Q: The target is a lipocalin-like domain-containing protein from Lacihabitans.

Target sequence: MRLIGSYIFLLFQIASCNSNSDDMVYSKRDTILGKWQLFETCISPGNACVLRKVKDGVIIEFKANGEYLVSNSNKGDGAFECGGKYEVFEIQTNPSQQAIEFRPSCNKALWTHRLVFNENNTININPLCIEECRYTFKPVD

Starting minibinder: QRPRVMSHEIQQLMSALQKLIQRYEQLKANGSSDDDIKKMLARVERAMARLAEYGEFQNDINKKRQQQ

Co-folded model of the target and the binder:
Amino acid sequence: MRLIGSYIFLLFQIASCNSNSDDMVYSKRDTILGKWQLFETCISPGNACVLRKVKDGVIIEFKANGEYLVSNSNKGDGAFECGGKYEVFEIQTNPSQQAIEFRPSCNKALWTHRLVFNENNTININPLCIEECRYTFKPVD
Amino acid sequence: QRPRVMSHEIQQLMSALQKLIQRYEQLKANGSSDDDIKKMLARVERAMARLAEYGEFQNDINKKRQQQ
């Protein structure tokens, strides 16, 4: 029965290897602190939002001192054009919600975003959009 | 007494809503199809609802900040 044993072993290896990037389990983080990279958006052109993968997305590092740093940003990226100061708020709704405010040092604006910790250990940092929008970040090292 | 300051985001969203309303009015004035007009009205209505929701969200944040 050597052939059956080898086949079962290969099936376990194939199944393990093919548990893929869309279903990846990221390291759990209990806080927003650390580095996060934009990797997926869902943005509405007027109807249902359109899901897109993001290559080389913006990276945001949240520090314990209330500062955030940004890399891979573009001019005009709003809250993420540059780093600055941030603050997280708990809003007591049912269910409760989190907000994050950004004060970038380069543009003097105040940006309000919705913050959601997802079950797959990604986070959404969503600006307030007139059409539907979602911006999904993965933890990075 | 100082007037209440809206966030930069809310001001941008109000401007975007005004542009959607103008486009809706243009479709009506140009005699576009009833289907196109109906779809554009639905977009305007959803945008108005979102803006109202975002105003309440920012008010809740402001209340939280005053408590802290």

A: Every structure here, and every gain, loss or lack of change, is a computed estimate rather than a measurement.

Q: The first step is Y54M, in the binder's second helix. The tyrosine lies against target R114, L128 and C129 and hydrogen-bonds to the C129 backbone. What happens?

A: It is a predicted loss. Methionine still touches L128 and C129 but gives up R114 and the hydrogen bond, so this site may need a polar group.

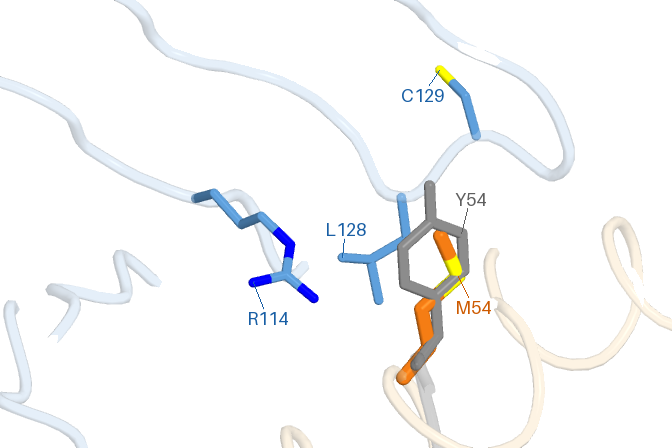
Y54M beside target R114, L128 and C129, with the old side chain gray, the new one orange and target residues blue. Here and below, any dashes link polar atoms that lie close in one sampled model; the text goes by what most predictions agree on, which may be fewer bonds.

Q: What about E56R? This second-helix glutamate makes no lasting contact with the target.

A: A gain is predicted, and this design becomes the reference for comparison. Arginine makes no lasting contact either, so contacts don't explain it.

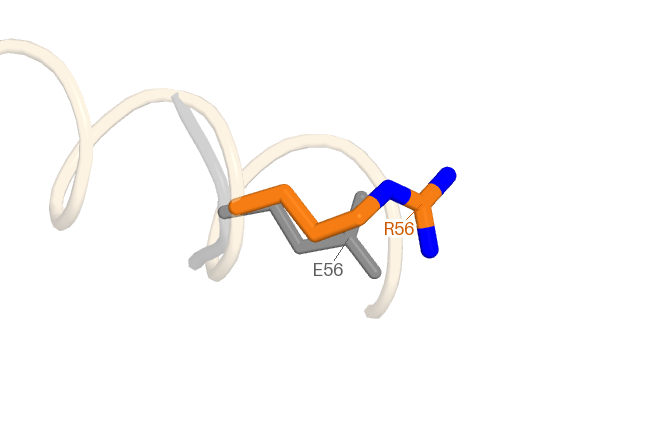
E56R, with no target residue close enough to draw.

Q: Next come R46K and R65V. Binder R46 hydrogen-bonds to the target's G46 backbone; R65 touches target F89 and forms a salt bridge with E101, near the like-charged R103.

A: The pair brings a predicted loss. Lysine lets go of the target and valine keeps only F89. Binder R2 picks up E101, but that apparently does not replace the lost polar contacts.

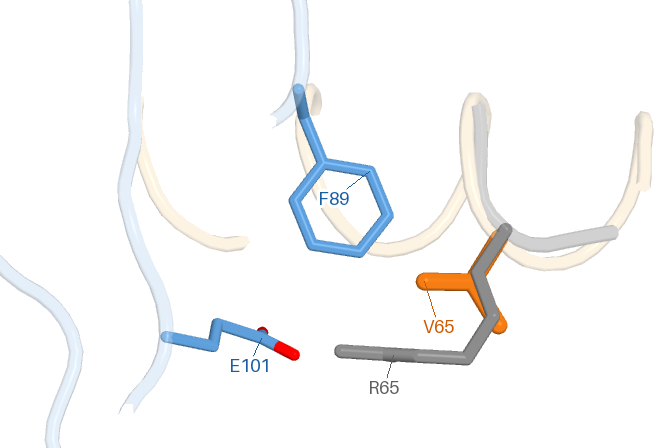
R65V with target F89 and E101.

Q: And E9D, in the first helix? In the reference, the glutamate only grazes target L110, W111, T112 and L128.

A: The prediction is a loss. Aspartate rests against W111 and L128, and binder H8 gains contacts too. Perhaps the shorter side chain holds its charge too near these hydrophobic groups.

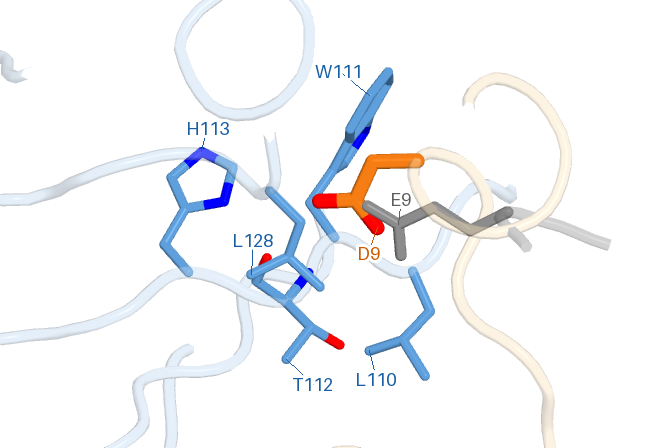
E9D with target L110, W111, T112 and L128.

Q: Suppose E9D comes with I61L, whose second-helix isoleucine sits against target F89, I91 and A99?

A: Together they give a predicted loss. Aspartate touches only W111, while leucine adds E101 and T112. Since E9D loses alone, it is the likelier cause.

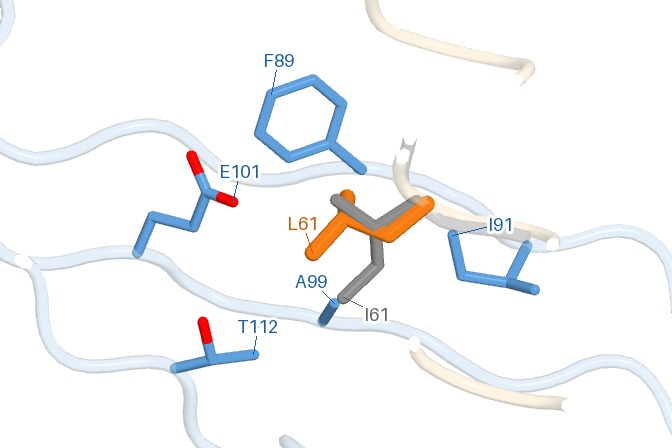
I61L with target F89, I91, A99, E101 and T112.

Q: How do E9Q and Y54N fare? Binder E9 skims the target around W111, and Y54 touches L128 and C129, bonding to the latter's backbone.

A: They yield a predicted gain, and both enter the reference. Glutamine lies against W111 and T112 and hydrogen-bonds to the T112 backbone. Asparagine keeps the C129 bond and adds one to target R114, although binder E53 loses its salt bridge there. Neutral amides plausibly suit both sites, but this step cannot divide the credit.

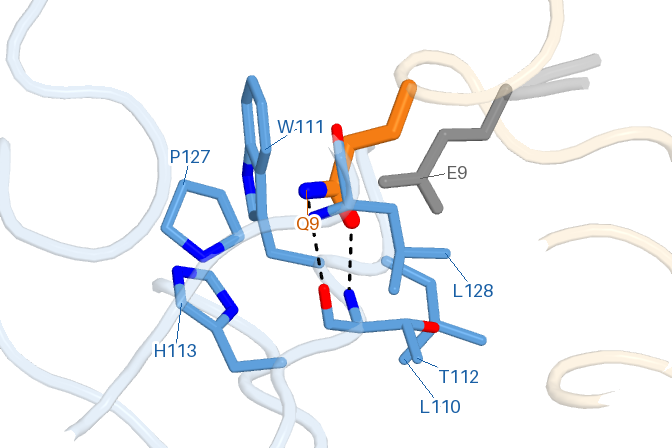
E9Q with target L110, W111, T112 and L128.

Q: Now L17G and A47P, one in each helix. The leucine brushes target I130, and the alanine nestles against it.

A: The predicted loss is large. Glycine makes no contact, proline only skims I130 and E131, and binder L13 loses target L128 and C129. Both new residues tend to destabilize helices, which may disturb the surface holding this target loop.

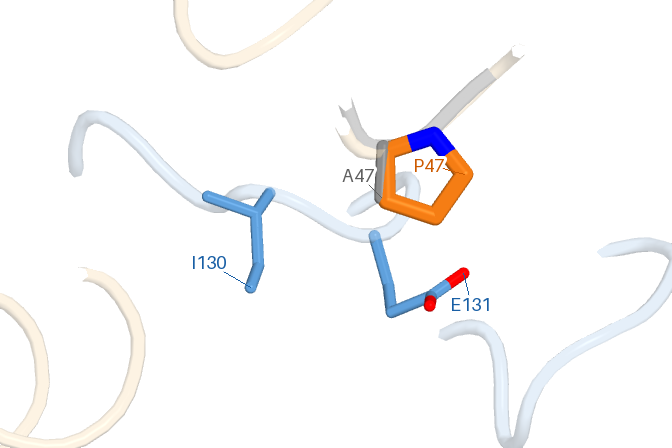
A47P with target I130 and E131.

Q: What of R50S with D60V, both in the second helix? The arginine runs along target I130, E131 and E132; the aspartate touches I91.

A: The prediction is essentially unchanged, so the reference stays. Serine hydrogen-bonds to the C129 and I130 backbones, possibly offsetting its shorter reach, and valine keeps I91.

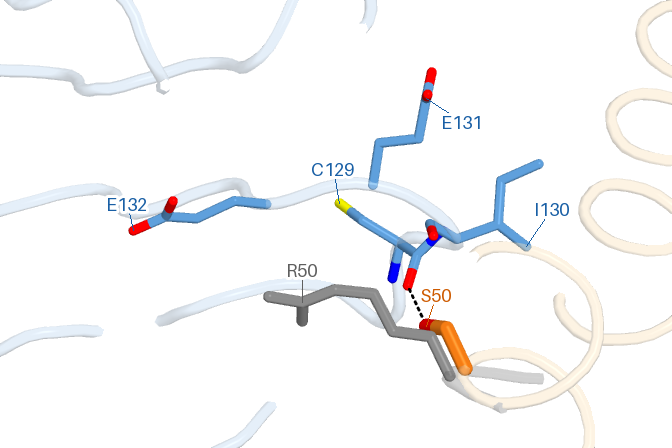
R50S with target C129, I130, E131 and E132.

Q: Then Q9W and R43H? Binder Q9 holds target W111 and T112. Binder R43 touches target G46, bonds to the P45 backbone and forms a salt bridge with E131.

A: A large loss is predicted. Tryptophan touches only L128, giving up the T112 backbone bond. Histidine hydrogen-bonds to G46 and E131 but lacks the salt bridge. Either missing interaction could matter.

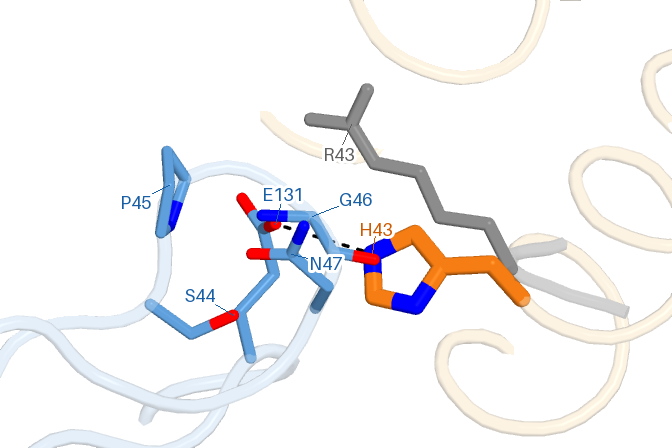
R43H with target P45, G46 and E131.

Q: Consider L51V with I61L. In the second helix, L51 grazes target I130, while I61 meets F89, I91, A99 and E101.

A: Neither gain nor loss is predicted. Valine settles against I130 and leucine adds T112, suggesting that these sites tolerate similar hydrophobic side chains.

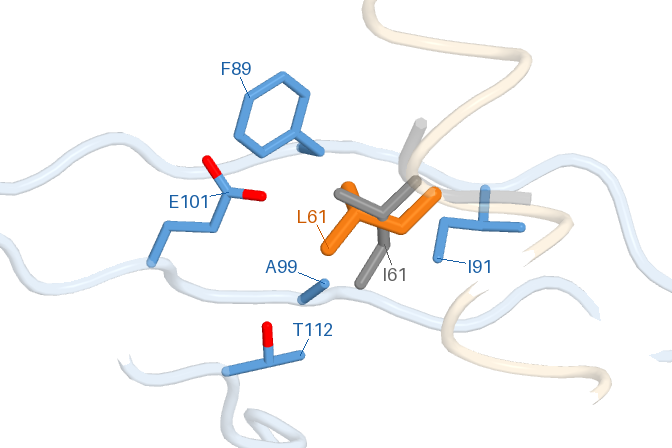
I61L with target F89, I91, A99, E101 and T112.

Q: K64E reverses a charge late in the second helix, where lysine touches target F89. Does it matter?

A: It makes little predicted difference. Glutamate keeps F89 and adds E90, so charge seems unimportant here.

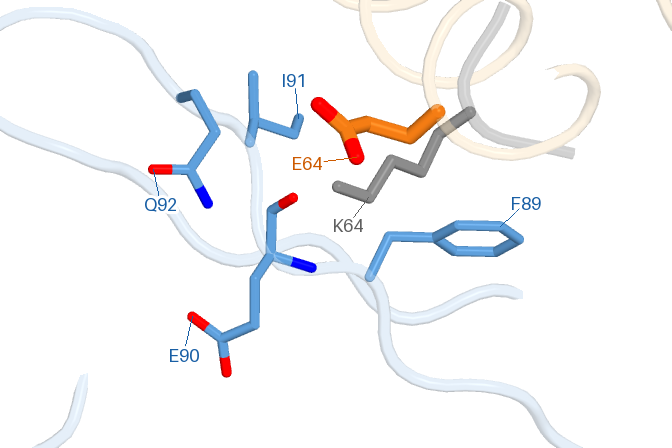
K64E with target F89, E90 and I91.

Q: What about A16L and I61V? The first-helix alanine touches target I130, and the isoleucine covers F89, I91, A99 and E101.

A: This is a predicted gain, and both changes join the reference. Leucine stays on I130 and may cover more of its hydrophobic surface; valine keeps everything but A99. Neither change is tested alone.

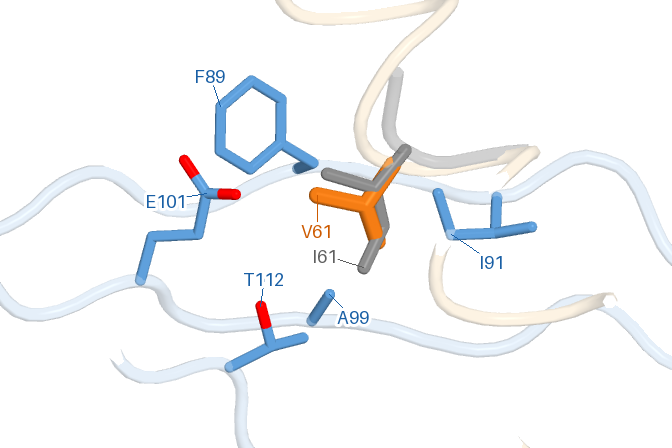
I61V with target F89, I91, A99 and E101.

Q: And K64L, replacing the binder lysine beside target F89?

A: The predicted result holds level. Leucine touches F89 and I91, but binder V61 loses I91, so one contact may simply replace another.

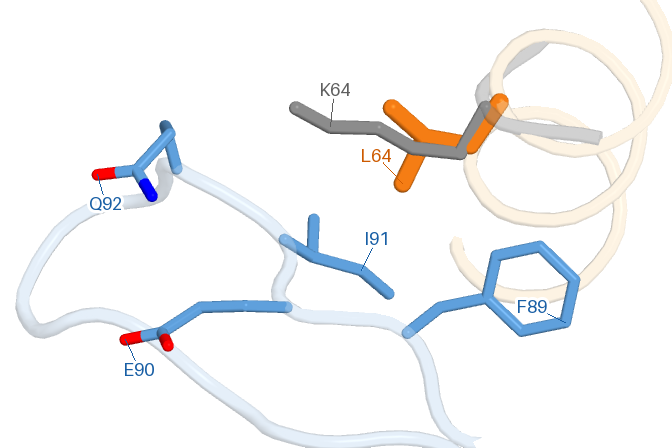
K64L with target F89, E90 and I91.

Q: Next are Q22D and R50E. The first-helix glutamine has no regular target partner, while the arginine spans target I130, E131 and E132.

A: No real change is predicted. Aspartate stays clear of the target, and glutamate keeps only I130. Despite the acidic neighbors, position 50 seems not to need a positive charge.

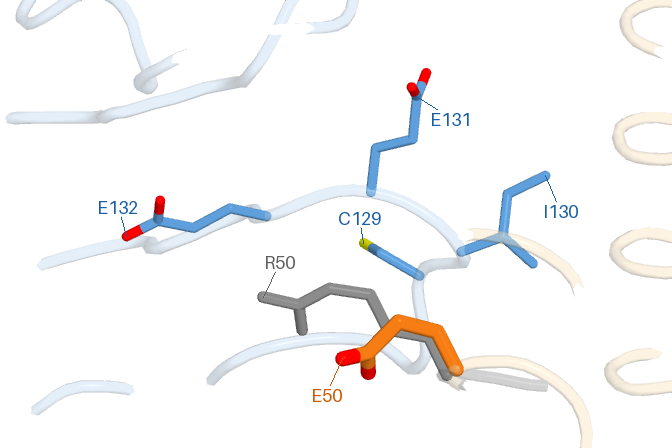
R50E with target I130, E131 and E132.

Q: What does R2K do? This arginine, in the binder's opening loop, has no persistent hold on the target.

A: It is neutral in the prediction. Lysine has no hold either, as might be expected for a conservative change outside the interface.

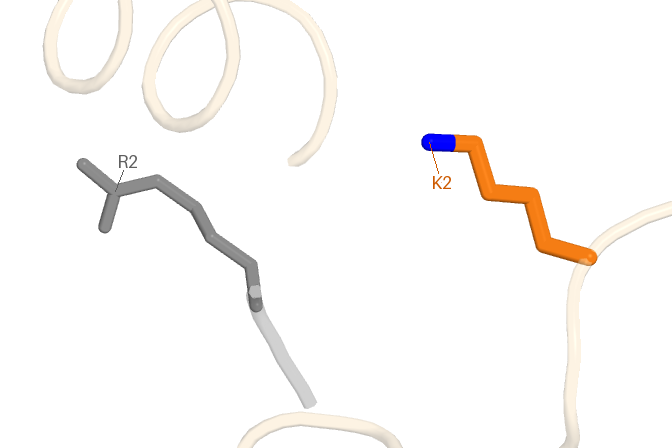
R2K, with the old binder laid onto the new pose and no target residue close enough to draw.

Q: How about L20I with R65P? The first-helix leucine brushes target I130 and E131; the arginine touches F89 and pairs with E101.

A: A predicted loss follows. Isoleucine brushes the same residues, but proline leaves the target, and binder V61 loses I91. The missing salt bridge or a distorted helix end may be responsible.

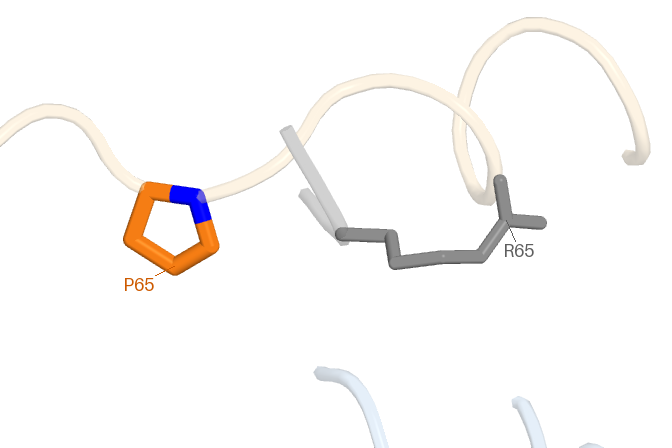
R65P, with the old binder laid onto the new pose and no target residue close enough to draw.

Q: N54Y restores the binder's tyrosine. The asparagine touches target L128 and hydrogen-bonds to R114 and the C129 backbone.

A: Going back is a predicted loss. Tyrosine keeps the C129 bond, and binder E53 regains its salt bridge, but position 54 now touches R114 without hydrogen-bonding to it. That bond may be asparagine's advantage, since methionine lacks it too.

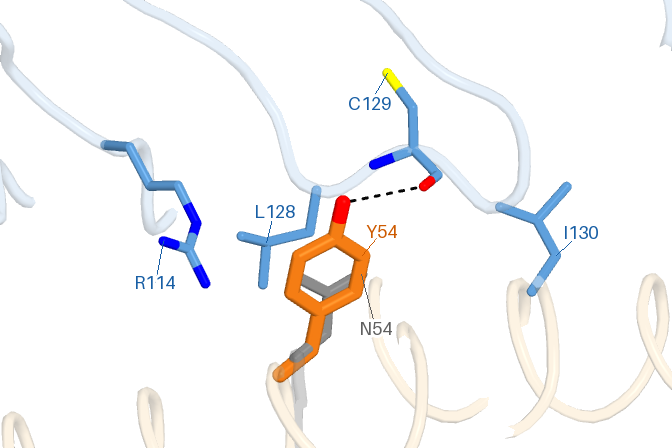
N54Y with target R114, L128 and C129.

Q: Which design is best overall?

A: The one carrying E9Q, A16L, Y54N, E56R and I61V. It shows a large predicted gain over the start, and its interface is modelled with confidence.

Final sequence: QRPRVMSHQIQQLMSLLQKLIQRYEQLKANGSSDDDIKKMLARVERAMARLAENGRFQNDVNKKRQQQ

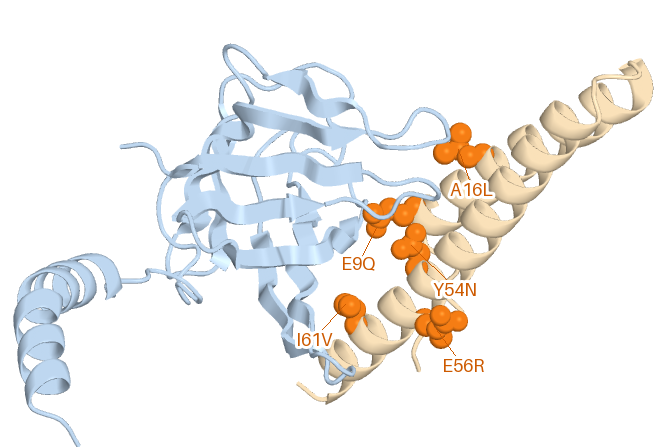
The whole final complex, with the target pale blue, the binder pale orange and side chains that differ from the start as orange spheres.

Q: What does this target want from a binder?

A: The predictions favor hydrophobic cover for the target's L128 to I130 loop, from binder L13, L16 and A47, and for its strands, from F57 near A99 and T112 and an aliphatic residue at 61 near F89 and I91.

Around these they favor neutral amides: binder N54 bonding to target R114 and C129, and Q9 and Q58 bonding to T112. The best design also keeps binder R43 and R65 paired with target E131 and E101, and R46 at the target's G46 backbone, though these arginines are only replaced alongside other changes. Arginine is preferred to glutamate at binder position 56 for no evident reason, while positions 2, 22, 50, 60 and 64 appear tolerant.

The predictions disfavor aspartate at binder position 9 and methionine or tyrosine at 54. Less certainly, because the evidence comes from paired changes, they argue against tryptophan at 9 and against glycine or proline within the helices.